The target is a hemerythrin HHE cation binding domain-containing protein from Salinicoccus, possibly represented here by a single domain. The site is a largely helical surface, bordered by loop residues near the N terminus.

Target sequence: MVGPALRKFDSHKAIHDAGLGGAKERIEGMRGLLEKKEYAHLAEEVDSFIEFVEGKIIVHADTEEEENGLYTVAVKNDPGLHDKVQHLIRDHDIMRIIAGKMKDEIRREDPDYQQLIDFANSVIIVNEIHSRDEEEALLEK

Starting design, an 89-residue minibinder: QRRRRRRDDARLLQQIAQMLEQQGQSEAAELARILIEALQSEDESSSSSSSGNDSEIDELFDWLEDELFRHGDDPQVIEALQRFRRRMR

This is the structural model for those sequences.
Amino acid sequence: MVGPALRKFDSHKAIHDAGLGGAKERIEGMRGLLEKKEYAHLAEEVDSFIEFVEGKIIVHADTEEEENGLYTVAVKNDPGLHDKVQHLIRDHDIMRIIAGKMKDEIRREDPDYQQLIDFANSVIIVNEIHSRDEEEALLEK
Amino acid sequence: QRRRRRRDDARLLQQIAQMLEQQGQSEAAELARILIEALQSEDESSSSSSSGNDSEIDELFDWLEDELFRHGDDPQVIEALQRFRRRMR
Repeated sequence: MVGPALRKFDSHKAIHDAGLGGAKERIEGMRGLLEKKEYAHLAEEVDSFIEFVEGKIIVHADTEEEENGLYTVAVKNDPGLHDKVQHLIRDHDIMRIIAGKMKDEIRREDPDYQQLIDFANSVIIVNEIHSRDEEEALLEK
Repeated sequence: QRRRRRRDDARLLQQIAQMLEQQGQSEAAELARILIEALQSEDESSSSSSSGNDSEIDELFDWLEDELFRHGDDPQVIEALQRFRRRMR
């Protein structure tokens, strides 16, 4: 029987792993479409990637930041975690900014699809670093 | 009352996890296993906390359903999971 603390660790890790895997799969799809110059389908995949980031990754981030979320509870229980949690929130803000840049670019008449894939890779990099830091600071130990 | 439902509830999720592993979807299979553990742990937690544990379980269901939909070609599995989720309410 697992306790609440263990359940939060395992749940967050599982969600982080699924989020990263889903993002990587979508990017590989976008790369394939760009190589084949299938721009109509590529535009759809970029839209799908943005929806995934905003609807899954950022919603999860919002849950962590809200009252009674992981971050609020962690700082309440250990105020020494304040600075680490602020850095974790900054990671979330960086991902929000990148998603916004992708939304702006995809709405242009002639989107730069290589740049959109580069933005998508940037989300992956931030998310990987963020997830590892969060797990080490708040969940594993 | 919860004891009567316990024996069949975990079996569906275990079957889903096994099927996902067989399809090579290791992350989705892990989501299912974590959900099983979370639901088993809820039998001890009868306190009035409607926010913490229930919200986490709902998020796990949301992620598992999304993973099944995105990767799965078997709508019967998704429907079975959704029926199971409704029974938990």

Nothing here was measured by experiment; all structures and binding effects are computational predictions. Mutations always belong to the binder, and each variant is made from, and compared with, the current lead. We begin with the starting design, which has no reliably predicted placement on the target.

The first variant combines Leu31Asp in helix 2 with Leu60Tyr and His71Tyr in helix 3, none of which has a known contact to lose. It is predicted to be a weaker binder than the current lead. Its placement is also uncertain, so contacts cannot explain the result.

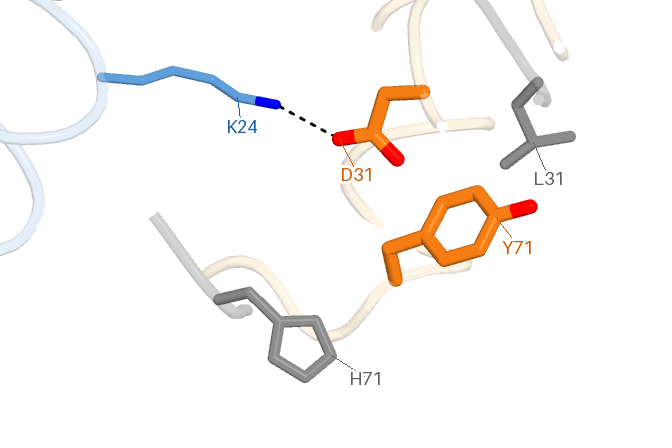
Leu31Asp and His71Tyr with target Lys24, the old binder overlaid on the new pose; old side chains are gray, new ones orange and target residues blue. Each close-up shows one of several predicted models, with close polar atoms joined by dashes; the text follows the consensus of the predictions, so the two can differ.

Now take Glu44Phe in a loop, with Asp62Trp and Trp63Glu in helix 3, again without established contacts. Assuming the binder acquires these, the complex is expected to be less stable. No dependable arrangement emerges, and the three effects cannot be separated.

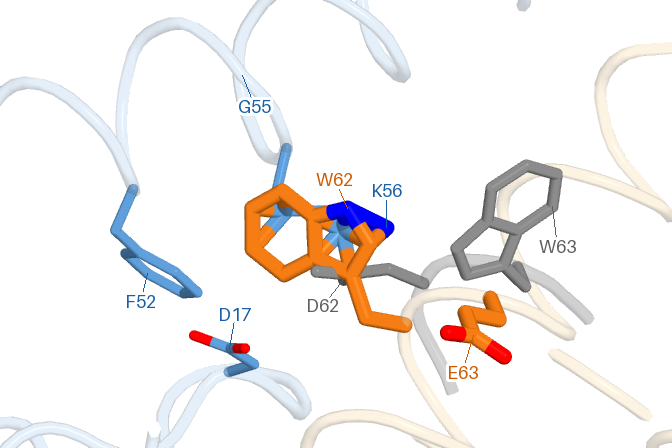
Trp63Glu and Asp62Trp with target Asp17, Phe52 and Lys56, the old binder overlaid on the new pose.

Arg70Gln removes a positive charge from helix 3, where the arginine has no assignable partner. In the predictions it appears to be about neutral. The glutamine hydrogen-bonds to target Arg26, but this brings no clear benefit and is not kept.

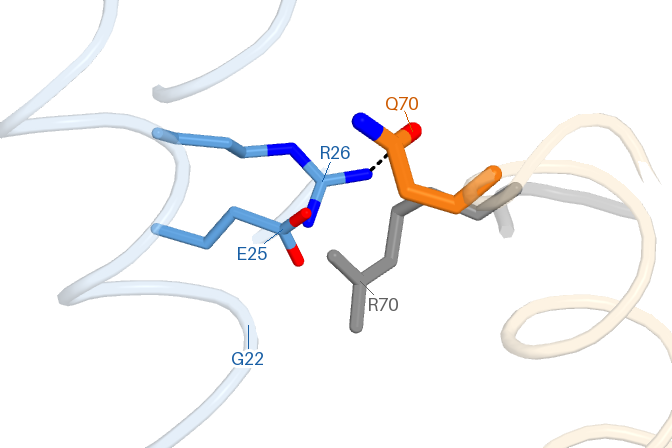
Arg70Gln with target Gly22, Glu25 and Arg26.

Glu59Ser, Asp62Trp and His71Arg all alter helix 3 residues whose partners are undefined. What they produce is weaker predicted binding. The binder still has no settled position, leaving the cause unknown.

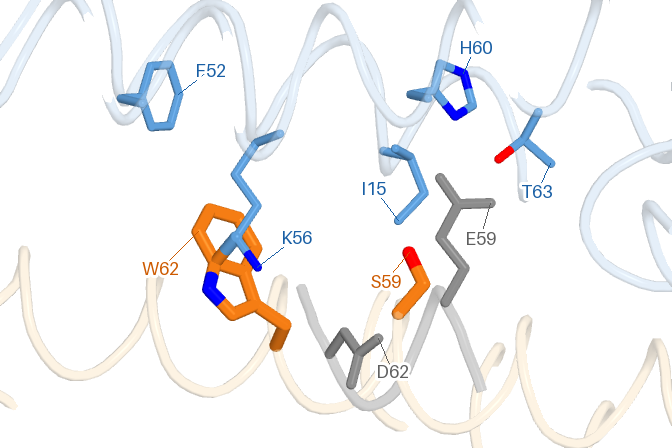
Asp62Trp and Glu59Ser with target Ile15, Phe52, Lys56, His60 and Thr63.

Trp63Phe puts a smaller aromatic ring on helix 3, where the tryptophan has no defined contacts. The predicted effect on binding is highly favorable. The binder now has a credible placement, with Phe63 against target Ile15, Ala18, Gly19, Phe52 and Lys56. A phenyl ring probably fits this mostly nonpolar patch where the bulkier indole does not. This variant becomes the current lead.

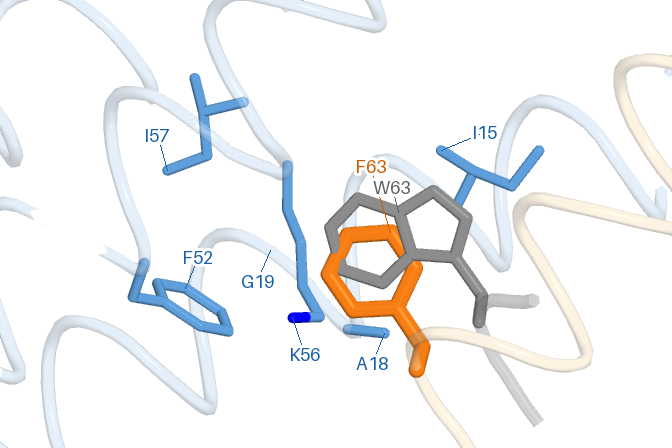
Trp63Phe with target Ile15, Ala18, Gly19, Phe52 and Lys56.

Glu27Arg reverses the charge of a helix 2 residue that has no consistent target contact. Carrying it, the binder forms a stronger modelled interaction. Arg27 lies against target Ala18 and Gly21 and makes a salt bridge with target Glu25, while binder Leu31 gains contact with target Ala14. A long, positive side chain plausibly suits this spot because it can both pack and reach the acid. The mutation is carried forward.

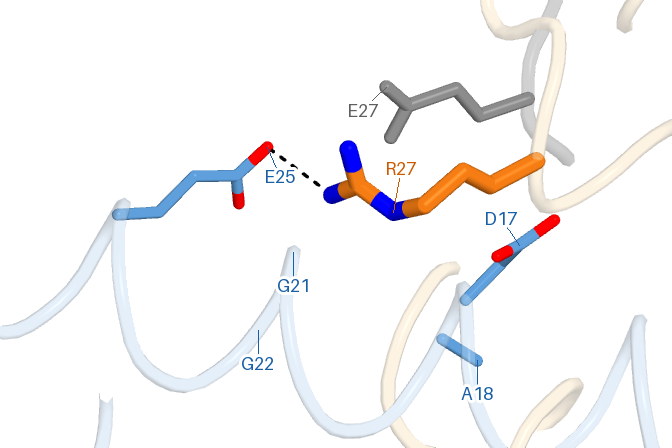
Glu27Arg with target Asp17, Ala18, Gly21 and Glu25.

Consider Glu30Ser in helix 2, where the glutamate has no lasting contact, together with Ser55Ala in helix 3, where the serine grazes target Thr63. This variant is a stronger predicted binder and becomes the current lead. Neither position gains a contact, but binder Arg27 now touches target Asp17, and binder Glu67 no longer sits close to the like-charged target Glu25. The benefit may be indirect, and neither mutation can be credited alone.

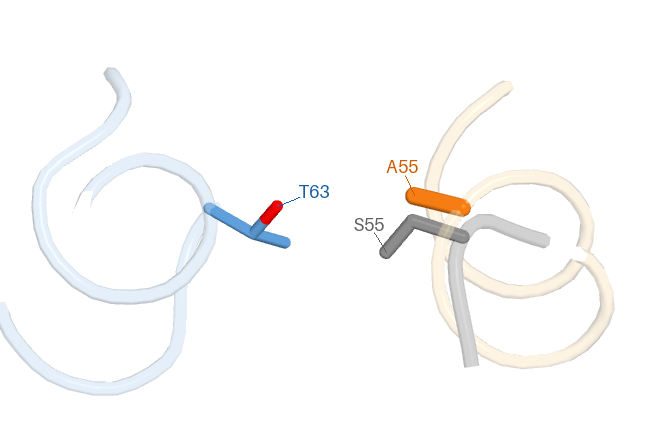
Ser55Ala with target Thr63.

Gly52Ser adds a small side chain in helix 3, where the glycine makes no regular contact. With it, the complex is expected to be about as stable as before. The serine only brushes target Lys8 and Asn68, probably too lightly to matter, and is not adopted.

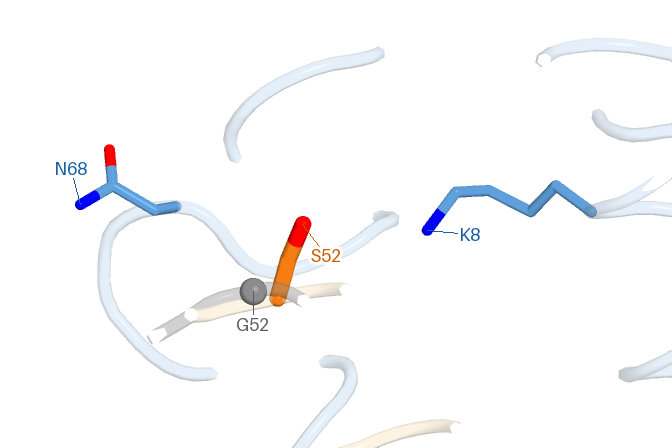
Gly52Ser with target Lys8 and Asn68.

Glu37Asp shortens a helix 2 acid lying near target Asp10. Alongside it, Glu56Lys reverses a helix 3 charge that pairs with target Lys8 and hydrogen-bonds to target Ser11. The pair appears to compromise predicted binding severely, and the binder loses its defined placement. Setting lysine against lysine is a likely cause, though Glu37Asp may contribute.

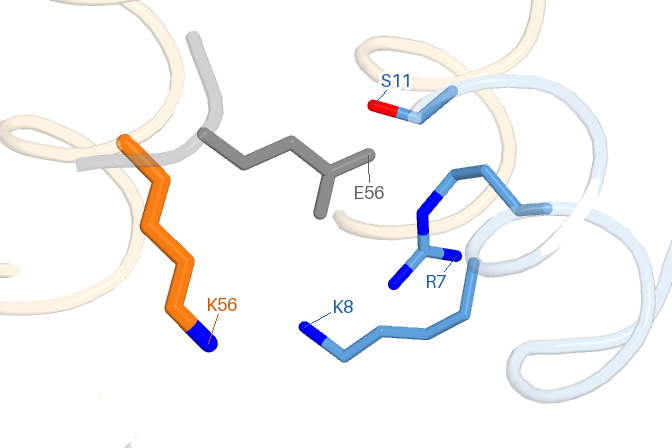
Glu56Lys with target Arg7, Lys8 and Ser11, the variant overlaid on the earlier design's pose.

Leu31Val and Phe63Ala shrink two nonpolar residues: the leucine rests on target Ala14 and Ala18, and the phenylalanine covers the patch around target Ile15 and Phe52. The result is far weaker predicted binding, with no trustworthy docking position. Lost hydrophobic packing is the natural inference, but we cannot divide it between the two.

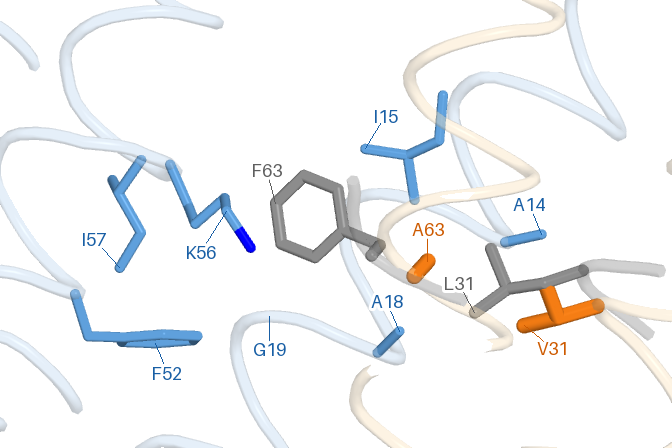
Phe63Ala and Leu31Val with target Ala14, Ile15, Ala18 and Phe52.

Arg27Met replaces the partner of target Glu25, Ser41Tyr replaces a loop residue hydrogen-bonded to target Arg7, and Asp62Glu lengthens an acid that only skims target Lys56. Together they are predicted to be highly unfavorable, and the placement becomes uncertain. Methionine cannot make the salt bridge, which may explain some of the loss, although the bulky tyrosine is also a suspect.

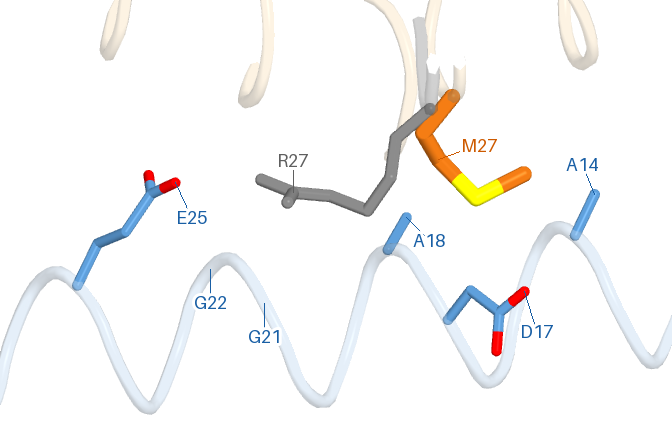
Arg27Met with target Asp17, Ala18, Gly21 and Glu25, the variant overlaid on the earlier design's pose.

Glu59Val changes a helix 3 residue that packs against and hydrogen-bonds to target His60 and Thr63. Carrying it, the binder forms a modelled interaction that roughly matches that of the current lead. Valine touches target Ile15 and His60, so nonpolar contact may make up for the lost hydrogen bonds. The glutamate stays.

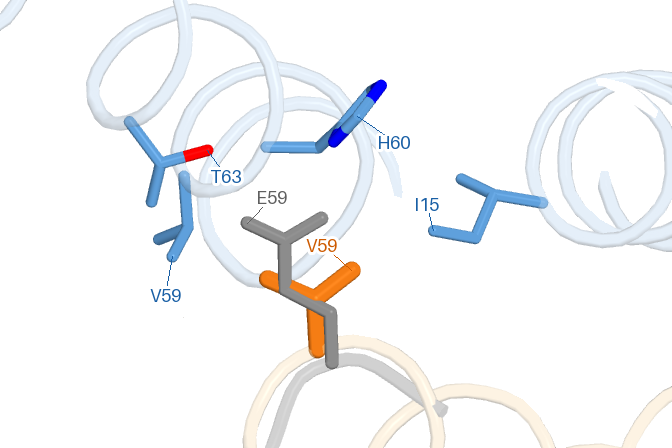
Glu59Val with target Ile15, His60 and Thr63.

Leu31Phe enlarges the helix 2 residue resting on target Ala14 and Ala18. This variant is predicted to be a much weaker binder, and no reliable arrangement survives. Here a single mutation is responsible. The alanines probably let the two helices approach closely, leaving too little room for a rigid ring.

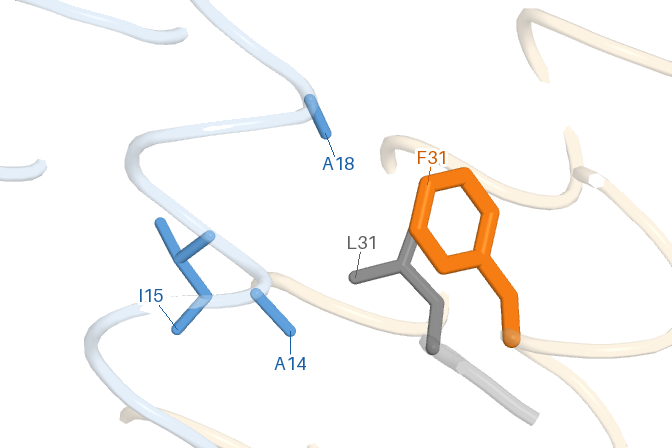
Leu31Phe with target Ala14, Ile15 and Ala18.

Glu59Ile returns to the glutamate that bonds to target His60 and Thr63. Assuming the binder acquires it, the complex should be about as stable as before in the model. Isoleucine packs against both residues and target Ile15. As with valine, packing seems to substitute for hydrogen bonding without a net gain, and the current lead stands.

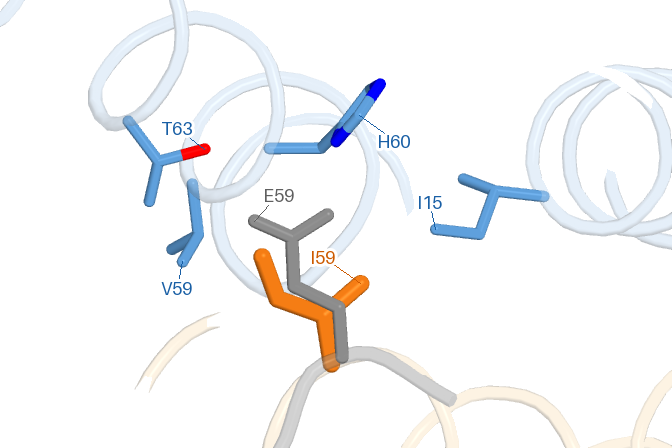
Glu59Ile with target Ile15, His60 and Thr63.

Ile34Ala trims a helix 2 residue lying against target Asp10 and Ser11. It comes with Leu35Met, at a position without sustained target contact, and Asp62Ser, where the aspartate hardly reaches target Lys56. The set appears to boost predicted binding and is carried forward. Ala34 still touches target Ser11, Met35 makes no steady contact, and Ser62 hydrogen-bonds to target Lys56.

The binder also shifts: its Leu31 reaches target Ile15, and its Glu37 moves from target Asp10 toward target Ala5 and Lys8. Meanwhile, binder Glu56 gives up its salt bridge to that lysine. A smaller residue at position 34 may allow this reseating, but no mutation is tested alone.

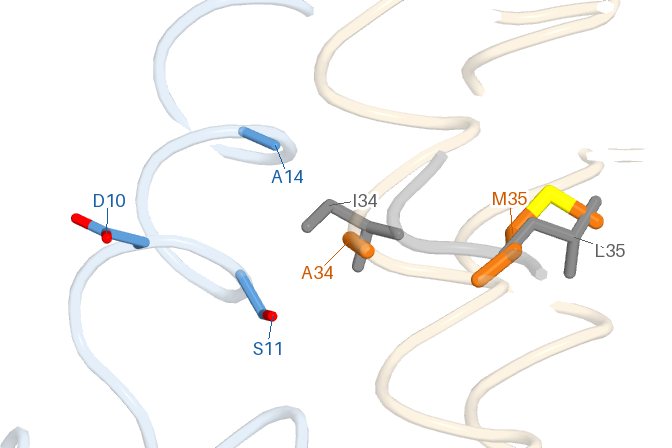
Ile34Ala and Leu35Met with target Asp10, Ser11 and Ala14.

Ala10Ile in helix 1 and Gln40Glu in helix 2 alter residues with no stable target contact, while Ser41Glu alters the loop residue now touching target Pro4. What they produce is essentially unaltered predicted binding. Glu41 adds contact with target Ala5 and a salt bridge to target Lys8, but binder Glu37 stops packing on that lysine. One contact may simply replace another, and the set is not kept.

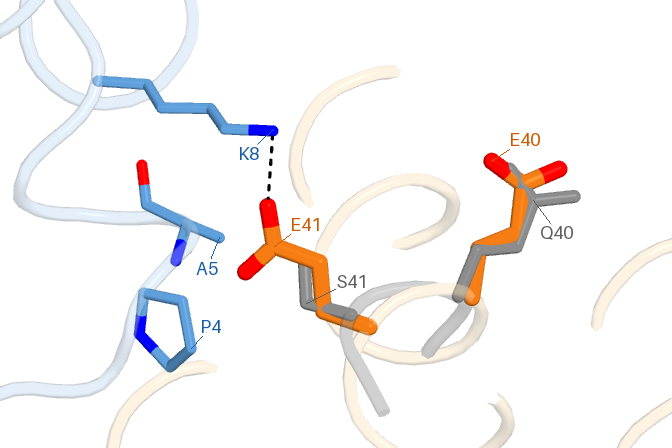
Ser41Glu and Gln40Glu with target Pro4, Ala5 and Lys8.

Ser41Glu, beside target Pro4, is next paired with Met19His, at a helix 1 position that does not engage the target. No appreciable effect on binding is predicted. His19 gains no partner and Glu41 touches only the proline, suggesting that its salt bridge is not dependable. The current lead is unchanged.

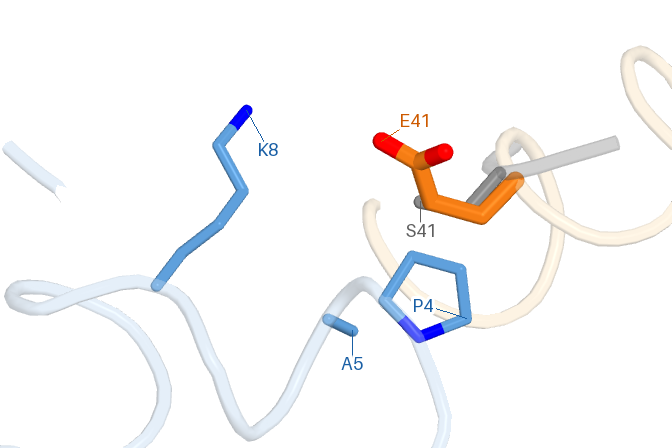
Ser41Glu with target Pro4, Ala5 and Lys8.

Ser30Gly and Glu67Gln change residues that lightly touch target Ala14 and Ala18, respectively. With them, Glu56Leu replaces a side chain that now hydrogen-bonds to the backbone of target Gly3 and Leu6. Carrying all three, the binder forms a far weaker predicted interaction and has no clear placement. Leucine cannot accept those hydrogen bonds, and glycine may loosen helix 2; either could be responsible.

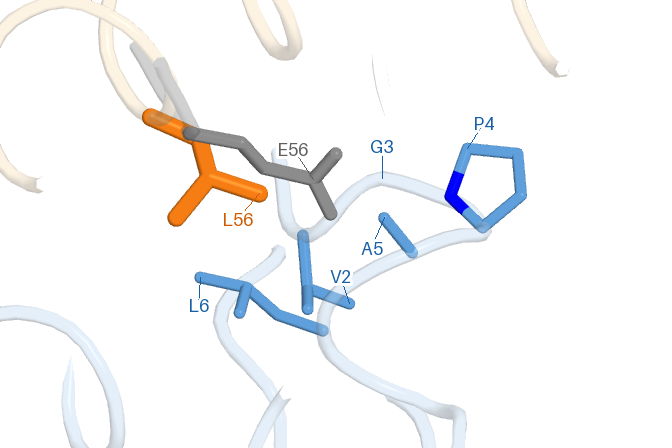
Glu56Leu with target Gly3, Pro4, Ala5 and Leu6, the variant overlaid on the earlier design's pose.

The best design overall carries Glu27Arg, Glu30Ser, Ile34Ala, Leu35Met, Ser55Ala, Asp62Ser and Trp63Phe. It is predicted to bind far better than the starting design, through a confidently modelled interface.

Final sequence: QRRRRRRDDARLLQQIAQMLEQQGQSRAASLARAMIEALQSEDESSSSSSSGNDAEIDELFSFLEDELFRHGDDPQVIEALQRFRRRMR

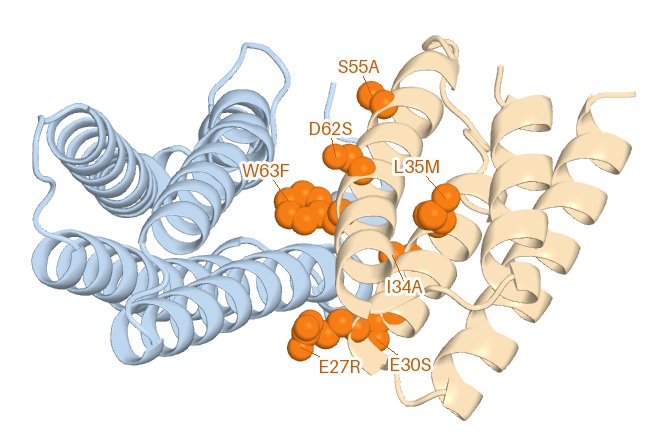
The final complex, with the target pale blue, the binder pale orange and side chains that differ from the start as orange spheres.

What, then, does this target want? The predictions favor a closely fitted nonpolar center supplied by binder helices 2 and 3. Phe63 covers target Ile15, Ala18 and Gly19, while binder Leu31 meets target Ala14, Ile15 and Ala18, and binder Leu60 meets target Leu6 and Ile15. Size matters: tryptophan at binder position 63 and phenylalanine at 31 fare much worse, as does shrinking both positions together.

Around that center, the predictions favor complementary polar groups. Binder position 27 suits arginine, facing target Glu25, and binder position 56 appears to suit glutamate, which bonds to the target's N-terminal backbone. Variants that remove either from the current lead fare badly, though always with other mutations present. Binder Glu37 pairs with target Lys8, Asp66 with target Arg26, and Arg70 with target Glu25, but these pairs are not tested individually in the final design.

Small residues at binder positions 30, 34, 55 and 62 belong to favorable combinations, and position 59 accepts glutamate, valine or isoleucine about equally. The predictions argue against crowding or hollowing out the nonpolar center, and against giving up the charges at binder positions 27 and 56.